# Designing an antibody against the flavodoxin-like domain of ALT2

Our target is the flavodoxin-like domain of ALT2, a bifunctional cytochrome P450/NADPH–P450 reductase from Alternaria alternata. The site combines a helical stretch near the domain's start with a glycine-containing loop and an acidic helix near its end.

Target sequence: LAIVHASNSGTSEALAGLLASNAVDRGLGVKSISVANDIVEKLPRDVPVVIITASYNGEPSRNAADFVSWLKSTKQHELEGVRYAVFGCGHRDWASSLFAVPKLIDSLLSTNGAEQIAQMGTSDTGGSTDIYSDFEDWTTKFL

Starting antibody Fv: VH: QVQLVQSGAEVKKPGASVKVSCKASGYTFIDFATHWVRQAPGQGLEWMGYIHLKRDKIKYNEKFKGKATMTSDTSASTAYMELSSLRSDDTAVYYCARTAPGKRIFLYWGQGTTVTVSS VL: DIVMTQSPSTLSASVGDRVTITCKASQSISFLLAWYQQKPGKAPKLLISDASTLESGVPSRFSGSGSGTEFTLTISSLQPDDFATYFCQQYFKYPFTFGQGTKLEIK

Modelled complex:
Amino acid sequence: LAIVHASNSGTSEALAGLLASNAVDRGLGVKSISVANDIVEKLPRDVPVVIITASYNGEPSRNAADFVSWLKSTKQHELEGVRYAVFGCGHRDWASSLFAVPKLIDSLLSTNGAEQIAQMGTSDTGGSTDIYSDFEDWTTKFL
Amino acid sequence: QVQLVQSGAEVKKPGASVKVSCKASGYTFIDFATHWVRQAPGQGLEWMGYIHLKRDKIKYNEKFKGKATMTSDTSASTAYMELSSLRSDDTAVYYCARTAPGKRIFLYWGQGTTVTVSS
Amino acid sequence: DIVMTQSPSTLSASVGDRVTITCKASQSISFLLAWYQQKPGKAPKLLISDASTLESGVPSRFSGSGSGTEFTLTISSLQPDDFATYFCQQYFKYPFTFGQGTKLEIK
């Protein structure tokens, strides 16, 4: 399992740590935990990749900007062999552009040959749940 | 406006059971988890678990599995916790708590229910 | 289970003092730490969430800092109302766990 995270607030990093801890509890190997900009052109094909991101007024976080730019430049079929799932973090201050970046990443990965292993997860609640609980519920679908 | 009102103090003998209630008001009950936290005399706080109706989830701290049973009555906006096979070390104040919106922190607390187990 | 260790267990101080209470986690909990104040016979009151975010209605003399495994609660100028027991709590991973508490007493 490879885990990729990006946010301006550190929430995606906390979720990455939580996933890693839960995966180890279930006897799964965690190959890496990486910031999105650090894995430009380096998505692994030997393990599934979980990508945890947020939108900030329709734009990527600072530490995902290069990763998103790279994905926009990829060619059809360039990402074949990559298996992935995307989780979108909700920030209530960004309701009009909620999940724009996670949706874009999900679309670019699939368009360029990667295989989605679970539907994109989101946390978008008016107080009925919390992002950590939504994330844990989502990850149980493929752990 | 958010309120959690718990049932009154209980005195029980070893081997008995007790059911503590937590009546919620000022919010949509099924939308939030109700958590239970205990505090033994002179001791710190221990998280016991939660029930979340909308998510159809109950989670127990492993320490309290078999001891505690969490239920609810949606029509009364009331959460319950039953403690079975009571022992003297179950003597504590039991709190219900509701989280802050979007976070797993306890913003709203009931007043506590003292359960005393003595022979 | 993640063990939360507070120090000191008891702190004696005077009105006007600056006090610091520390909380150490047995593994990284990122910033997912809360501080509570509890007075005798009362439920805990949330003071700080996410290690450093002051809750609404809490006096600005309270502040929190830290991430990973070490966290602090600071009261910059102690007031009579601040004599209480303080607890840290991690909410990174179930089961949620609390520190053993720090009793802040008048000197």
């Amino acid at each position: 399992l490879a885990i990729v995270h990006a946010s301006n607030s550190g929430t995606s990093e906390a979720l990455a740590g939580l996933l890693a801890s839960n995966a180890v509890d279930r006897g799964l190997g965690v190959k890496s935990i990486s910031v999105a900009n650090d894995i430009v052109e380096k998505l692994p094909r030997d393990v599934p990749v979980v990508i945890i991101t947020a939108s900030y007024n329709g734009e990527p976080s600072r530490n995902a900007a290069d990763f998103v730019s790279w994905l926009k430049s990829t060619k059809q079929h360039e990402l074949e062999g990559v298996r992935y799932a995307v989780f979108g973090c909700g920030h209530r201050d960004w309701a009009s552009s909620l999940f724009a970046v996670p949706k874009l990443i999900d679309s670019l990965l699939s368009t360029n040959g990667a295989e989605q292993i679970a539907q994109m997860g989101t946390s978008d609640t008016g107080g009925s749940t919390d992002i950590y609980s939504d994330f844990e519920d989502w990850t149980t679908k493929f752990l | 406006q958010v309120q959690l009102v718990q049932s009154g103090a209980e005195v029980k003998k070893p081997g008995a059971s007790v059911k503590v209630s937590c009546k919620a008001s000022g919010y949509t009950f099924i939308d939030f988890a109700t958590h239970w936290v205990r505090q033994a005399p002179g001791q710190g706080l221990e998280w016991m678990g939660y029930i979340h109706l909308k998510r159809d989830k109950i989670k127990y701290n492993e320490k309290f599995k078999g001891k505690a049973t969490m239920t609810s009555d949606t029509s009364a906006s009331t959460a319950y916790m039953e403690l079975s096979s009571l022992r003297s070390d179950d003597t504590a104040v039991y709190y219900c708590a509701r989280t802050a919106p979007g976070k797993r922190i306890f913003l709203y607390w009931g007043q506590g229910t003292t359960v005393t187990v003595s022979s | 289970d993640i063990v939360m260790t507070q120090s000191p267990s008891t702190l004696s101080a005077s009105v006007g003092d600056r006090v610091t209470i520390t909380c150490k986690a047995s593994q990284s909990i990122s910033f997912l730490l809360a501080w509570y104040q509890q007075k005798p016979g009362k439920a805990p009151k949330l003071l700080i969430s996410d290690a450093s975010t002051l809750e609404s209605g809490v006096p600005s003399r309270f502040s929190g800092s830290g991430s990973g495994t070490e966290f602090t609660l600071t009261i910059s100028s102690l007031q009579p109302d601040d004599f209480a027991t303080y607890f840290c709590q991690q909410y990174f991973k179930y089961p949620f766990t609390f520190g053993q508490g720090t009793k802040l007493e008048i000197k």

Every structure and binding outcome here comes from computation, not measurement. Numbering runs sequentially along each chain, and antibody residues are marked heavy-chain or light-chain.

At the outset, the heavy chain meets the target's loop around S128 and its acidic helix through D137. The light chain covers target residues from G10 to D25 and also reaches Y132. This design is our first lead.

## Heavy-chain H52->Y and R55->K

Is it true that these substitutions leave binding unaffected? No, predicted binding drops, and we keep the starting design.

In CDR-H2, H52 hydrogen-bonds to the backbone of target S128, whereas tyrosine only grazes the loop. Lysine keeps the arginine's salt bridge to target D137 and adds D134, but gives up packing against T129 and S133. New hydrogen bonds elsewhere apparently fail to compensate, though we cannot divide the blame between the substitutions.

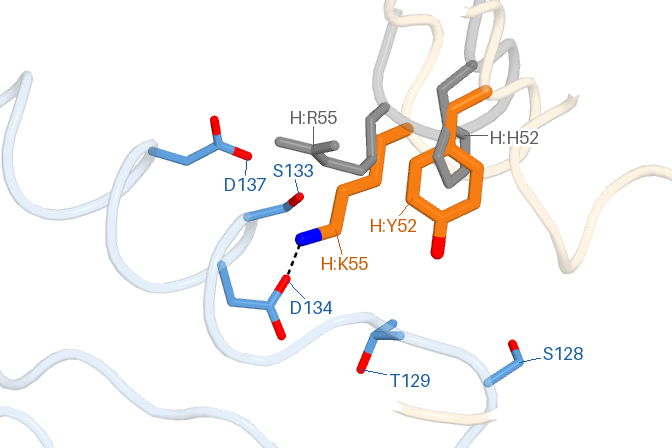
Heavy-chain H52->Y and R55->K near target S128, T129, D134 and D137, with old side chains gray, new ones orange and target residues blue. Each close-up shows one of several predicted models, with close polar atoms joined by dashes; the text goes by what most predictions agree on, which may be fewer bonds.

## Heavy-chain F32->T, H52->E and R104->E, with light-chain F31->L

How would you characterise their impact on the bound state? The modelled complex is greatly destabilised, and the mutant is dropped.

It has no reliable placement, so we can reason only from what is removed. Heavy-chain R104 forms salt bridges with target D130 and E136, which would probably repel a glutamate. The phenylalanines and histidine also make contacts, so any of the substitutions could contribute.

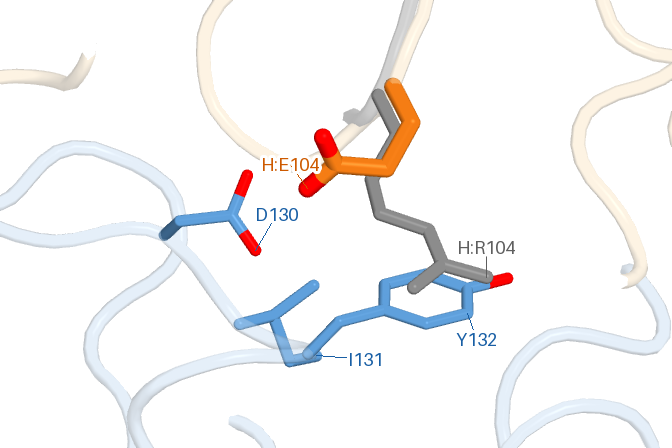
Heavy-chain R104->E near target D130, I131 and Y132, with the old binder overlaid on the new pose.

## Light-chain S30->Y

In which direction does this substitution shift affinity? Upward, by prediction, and the mutant becomes the current lead.

In CDR-L1, serine touches only target A14, while tyrosine lies across E13, A14 and G17. Small residues such as alanine and glycine leave a helix surface open to a flat ring, which plausibly explains the gain.

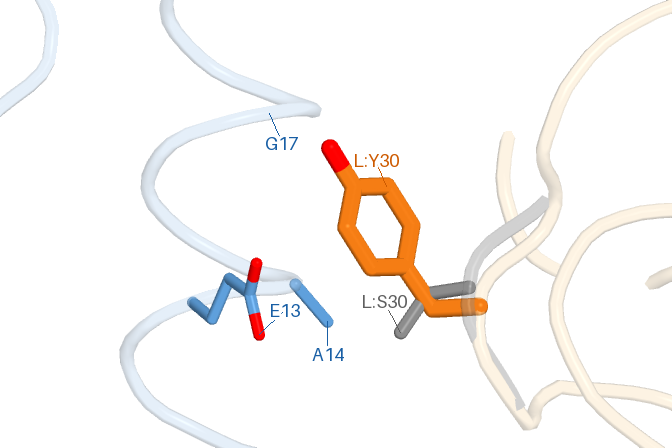
Light-chain S30->Y beside target E13, A14 and G17.

## Heavy-chain R55->K, K57->Q and G102->R, with light-chain S52->T

How does this set change affinity? It is predicted to raise it slightly, and all four substitutions carry forward.

Heavy-chain K55 pairs with target D134 as well as D137, while heavy-chain Q57 replaces a salt bridge to D137 with a hydrogen bond. In CDR-H3, G102's backbone bond to target T129 gives way to an arginine that rests against T125 and bonds to its backbone. Light-chain position 52 makes no lasting contact either way. No substitution earns sole credit, and R55->K has now appeared in both a losing and a winning mutant.

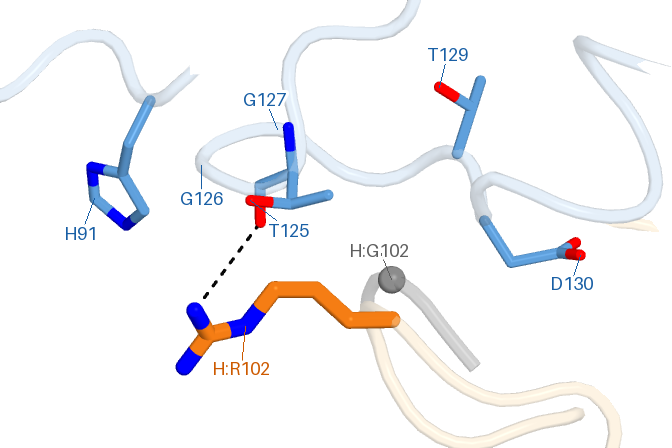
Heavy-chain G102->R beside target T125, G126, G127 and T129.

## Heavy-chain R102->Y

Should we prioritise this mutant when choosing which binders to make? There is no particular reason to: predicted binding is about the same, so arginine stays.

Tyrosine preserves the contacts with target T125, adds packing against R92 and G127, and hydrogen-bonds to R92. Other contacts shift too, but a broader footprint need not mean a better design.

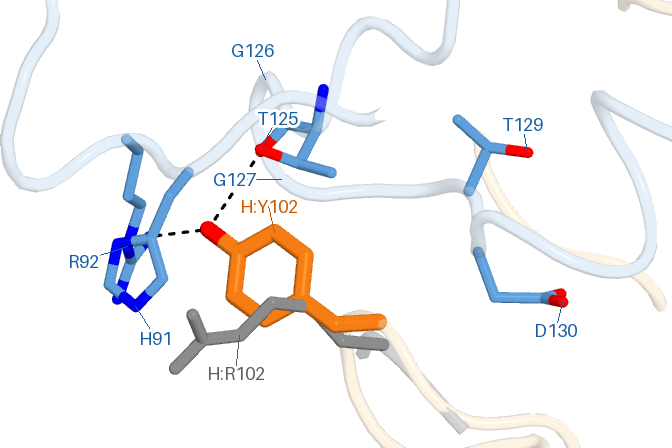
Heavy-chain R102->Y beside target R92, T125 and G127.

## Light-chain F92->R

Imagine a binder differing from the current lead only here. How would its affinity compare? It is predicted to be far lower, and we keep phenylalanine.

In CDR-L3, F92 covers target G17 and L18. With arginine, the antibody finds no dependable position on the target. A charged, flexible side chain presumably suits this nonpolar patch poorly.

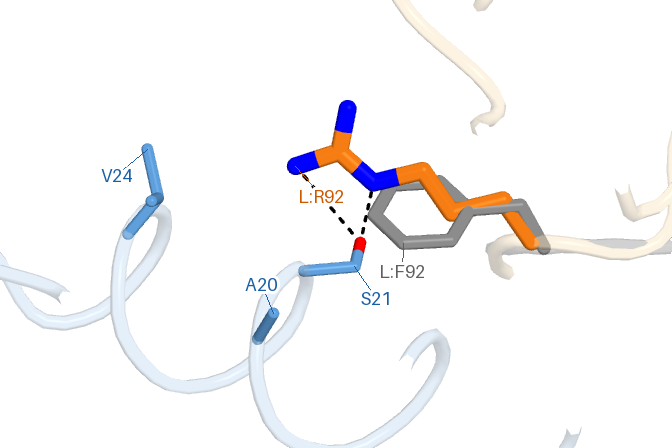
Light-chain F92->R near target A20, S21 and V24, with the old binder overlaid on the new pose.

## Light-chain K93->L

Is it true that this substitution leaves binding unaffected? Yes, predicted binding is essentially unchanged, and the current lead stands.

Lysine lies against target L18 and S21, hydrogen-bonds to S21 and forms a salt bridge with D25. Leucine retains only packing against S21. Perhaps those polar bonds barely repay the cost of shedding water, or new heavy-chain packing against target G127 offsets their loss.

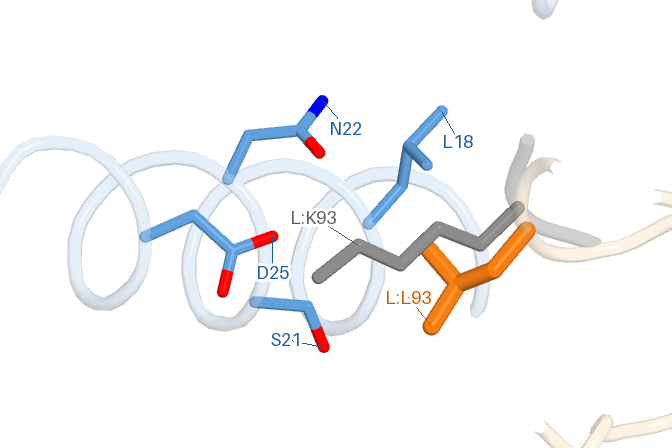
Light-chain K93->L beside target L18, S21, N22 and D25.

## Heavy-chain R102->S and light-chain F92->M

What does this pair do to the bound state? It destabilises the modelled complex, so neither substitution is kept.

Serine bonds to the backbone of target T125 and G127 but lacks arginine's packing. Methionine merely brushes target L18, where phenylalanine covers both G17 and L18. Lost packing is a reasonable explanation, at either position or both.

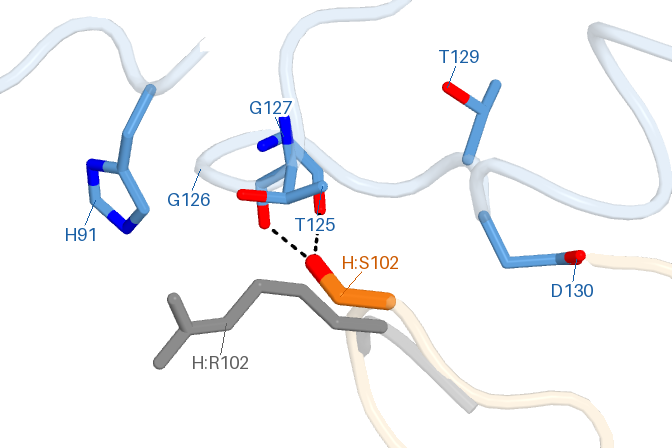
Heavy-chain R102->S beside target T125, G126 and G127.

## Light-chain F92->W

Which way would you expect affinity to move? The prediction is slightly upward, and tryptophan joins the current lead.

It keeps the packing against target G17 and L18 and adds a hydrogen bond to the backbone of A14. Elsewhere, light-chain K93 gains a bond to target N22. Tryptophan offers both a broad ring and an NH donor, a combination that seems to suit this exposed helix face.

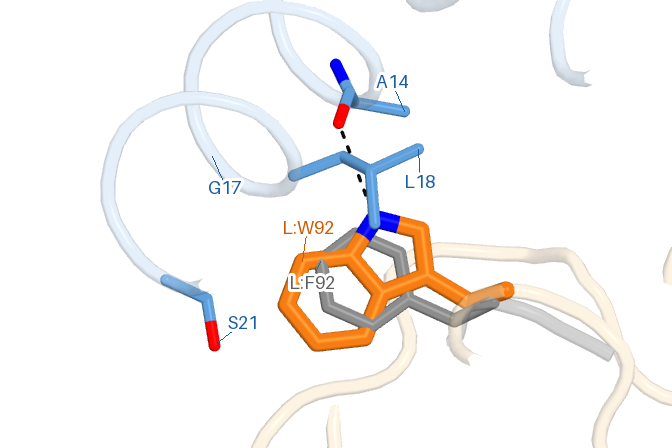
Light-chain F92->W beside target A14, G17, L18 and S21.

## Light-chain L32->F

How does this substitution change affinity? Predicted affinity falls sharply, and leucine stays.

Phenylalanine still meets target Y132 and even reaches A14. Across the interface, however, heavy-chain D31 and F32 lose their hold on target S128, and heavy-chain K55 leaves T129. The likely inference is that extra bulk between the target's helices shifts the antibody and loosens its grip on the loop.

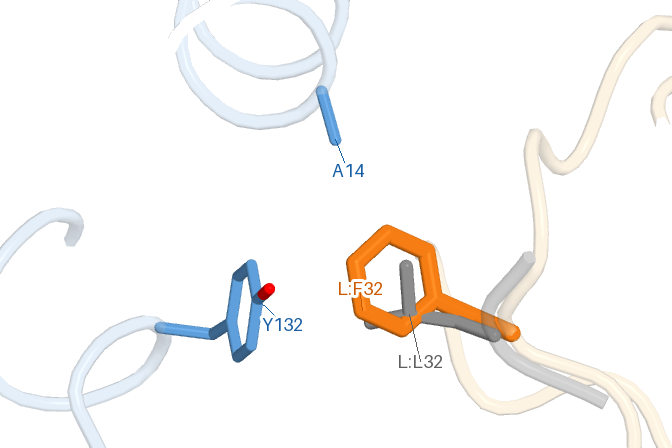
Light-chain L32->F beside target A14 and Y132.

## Heavy-chain Q57->R, P101->K and R102->G, with light-chain W92->L

Does this mutant deserve priority at the bench? No, computed binding falls, and we set it aside.

Heavy-chain R57 turns a hydrogen bond to target D137 into a salt bridge, and heavy-chain K101 engages G126 and G127, where proline hardly reaches the loop. But glycine trades arginine's contacts with target T125 for a backbone bond to S128, and leucine keeps only target L18, losing A14 and G17. Light-chain K93 also loses contacts. Removing the ring may well matter, although this mutant does not isolate it.

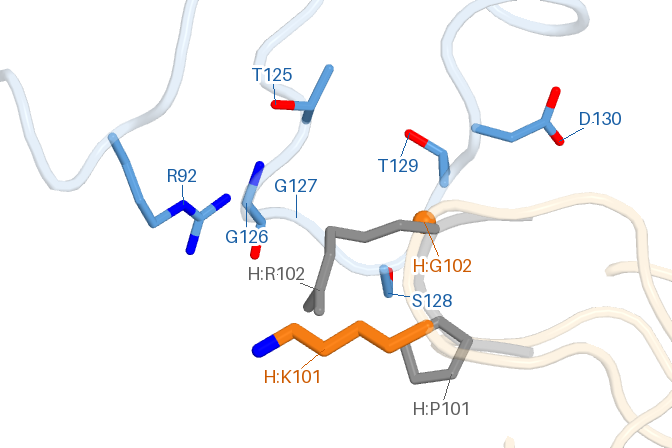
Heavy-chain P101->K and R102->G beside target R92 and the T125–D130 loop.

## Heavy-chain R102->Y and light-chain F31->H

Picture the current lead with just these substitutions. How does its affinity compare? It is predicted to be slightly higher, and both carry forward.

Arginine engages only target T125, whereas tyrosine spreads over R92, T125, G126 and G127, with a backbone-to-backbone bond to G127. Histidine exchanges phenylalanine's packing against target G10 and T11 for a hydrogen bond to Y132. Heavy-chain R104 also gains a salt bridge to target D130. Since R102->Y alone is neutral in an earlier lead, histidine or the combination may be responsible, but histidine is never tested alone.

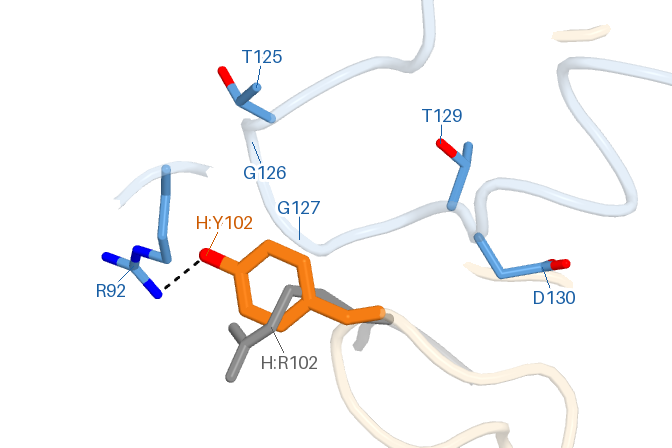
Heavy-chain R102->Y beside target R92, T125, G126 and G127.

## Light-chain W92->F

Is binding indifferent to this reversal? No, it is predicted to drop, so tryptophan remains.

Phenylalanine still covers target G17 and L18 but loses the bond to A14. Heavy-chain contacts with target D134 and G127 disappear as well. Tryptophan is thus favoured in two backgrounds, possibly because its hydrogen bond helps position the whole antibody.

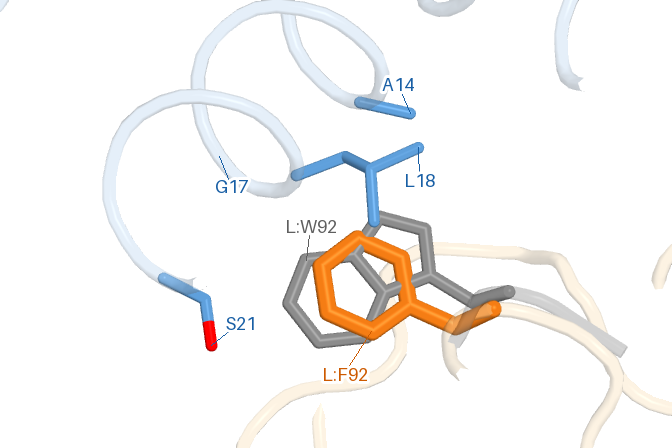
Light-chain W92->F beside target A14, G17, L18 and S21.

## Light-chain Y30->S and H31->F

How would you describe the effect on the bound state? The modelled complex is strongly destabilised, and the current lead is retained.

Serine scarcely reaches target A14, giving up tyrosine's coverage of E13 and G17. Phenylalanine rests against target G10 and A14 but lacks histidine's bond to Y132. Contacts in CDR-H3 rearrange too, with R104 losing its salt bridge to target D130. The earlier gain from light-chain S30->Y suggests that losing tyrosine explains at least part of the fall.

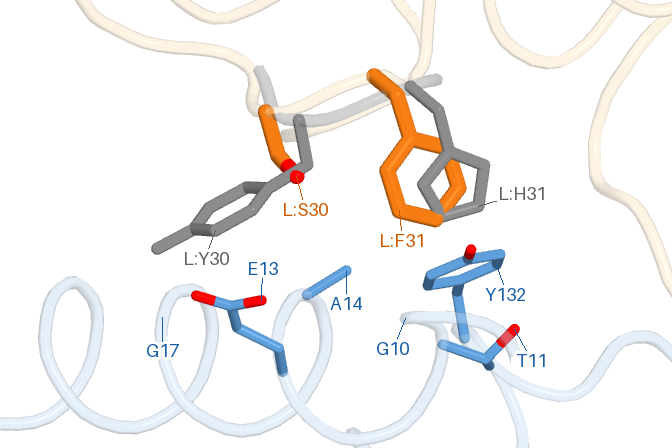
Light-chain Y30->S and H31->F beside target G10, E13, A14, G17 and Y132.

## What does this target want from a binder?

The best design overall carries heavy-chain R55->K, K57->Q and G102->Y, with light-chain S30->Y, F31->H, S52->T and F92->W. Its predicted binding is far better than the starting design's, and its interface is modelled with confidence.

Final sequences: VH: QVQLVQSGAEVKKPGASVKVSCKASGYTFIDFATHWVRQAPGQGLEWMGYIHLKKDQIKYNEKFKGKATMTSDTSASTAYMELSSLRSDDTAVYYCARTAPYKRIFLYWGQGTTVTVSS VL: DIVMTQSPSTLSASVGDRVTITCKASQSIYHLLAWYQQKPGKAPKLLISDATTLESGVPSRFSGSGSGTEFTLTISSLQPDDFATYFCQQYWKYPFTFGQGTKLEIK

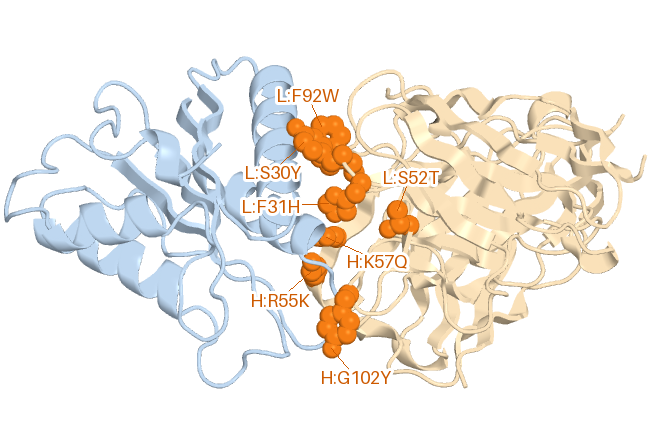
The whole final complex, with the target pale blue, the binder pale orange and side chains that differ from the start as orange spheres.

The predictions most clearly favour aromatic rings over the target helix around A14, G17 and L18: tyrosine at light-chain 30 and tryptophan, with its hydrogen bond, at light-chain 92. Beside target Y132, they favour leucine over phenylalanine at light-chain 32 and, less certainly, histidine at light-chain 31. Light-chain 93 accepts either lysine or leucine.

On the acidic side, the favoured design sets heavy-chain K55 against target D134 and D137, and heavy-chain R104 against D130 and E136, with a neutral hydrogen-bonding glutamine at heavy-chain 57. The target loop is held by heavy-chain D31 and F32 and by a large residue at heavy-chain 102, where tyrosine and arginine fare similarly. These heavy-chain preferences rest mostly on contacts and combined substitutions, so they are less secure.

The predictions argue against arginine at light-chain 92, and probably against any loss of its ring. They also caution against shrinking light-chain 30, adding bulk at light-chain 32 and, more tentatively, placing acidic side chains opposite the target's acidic helix.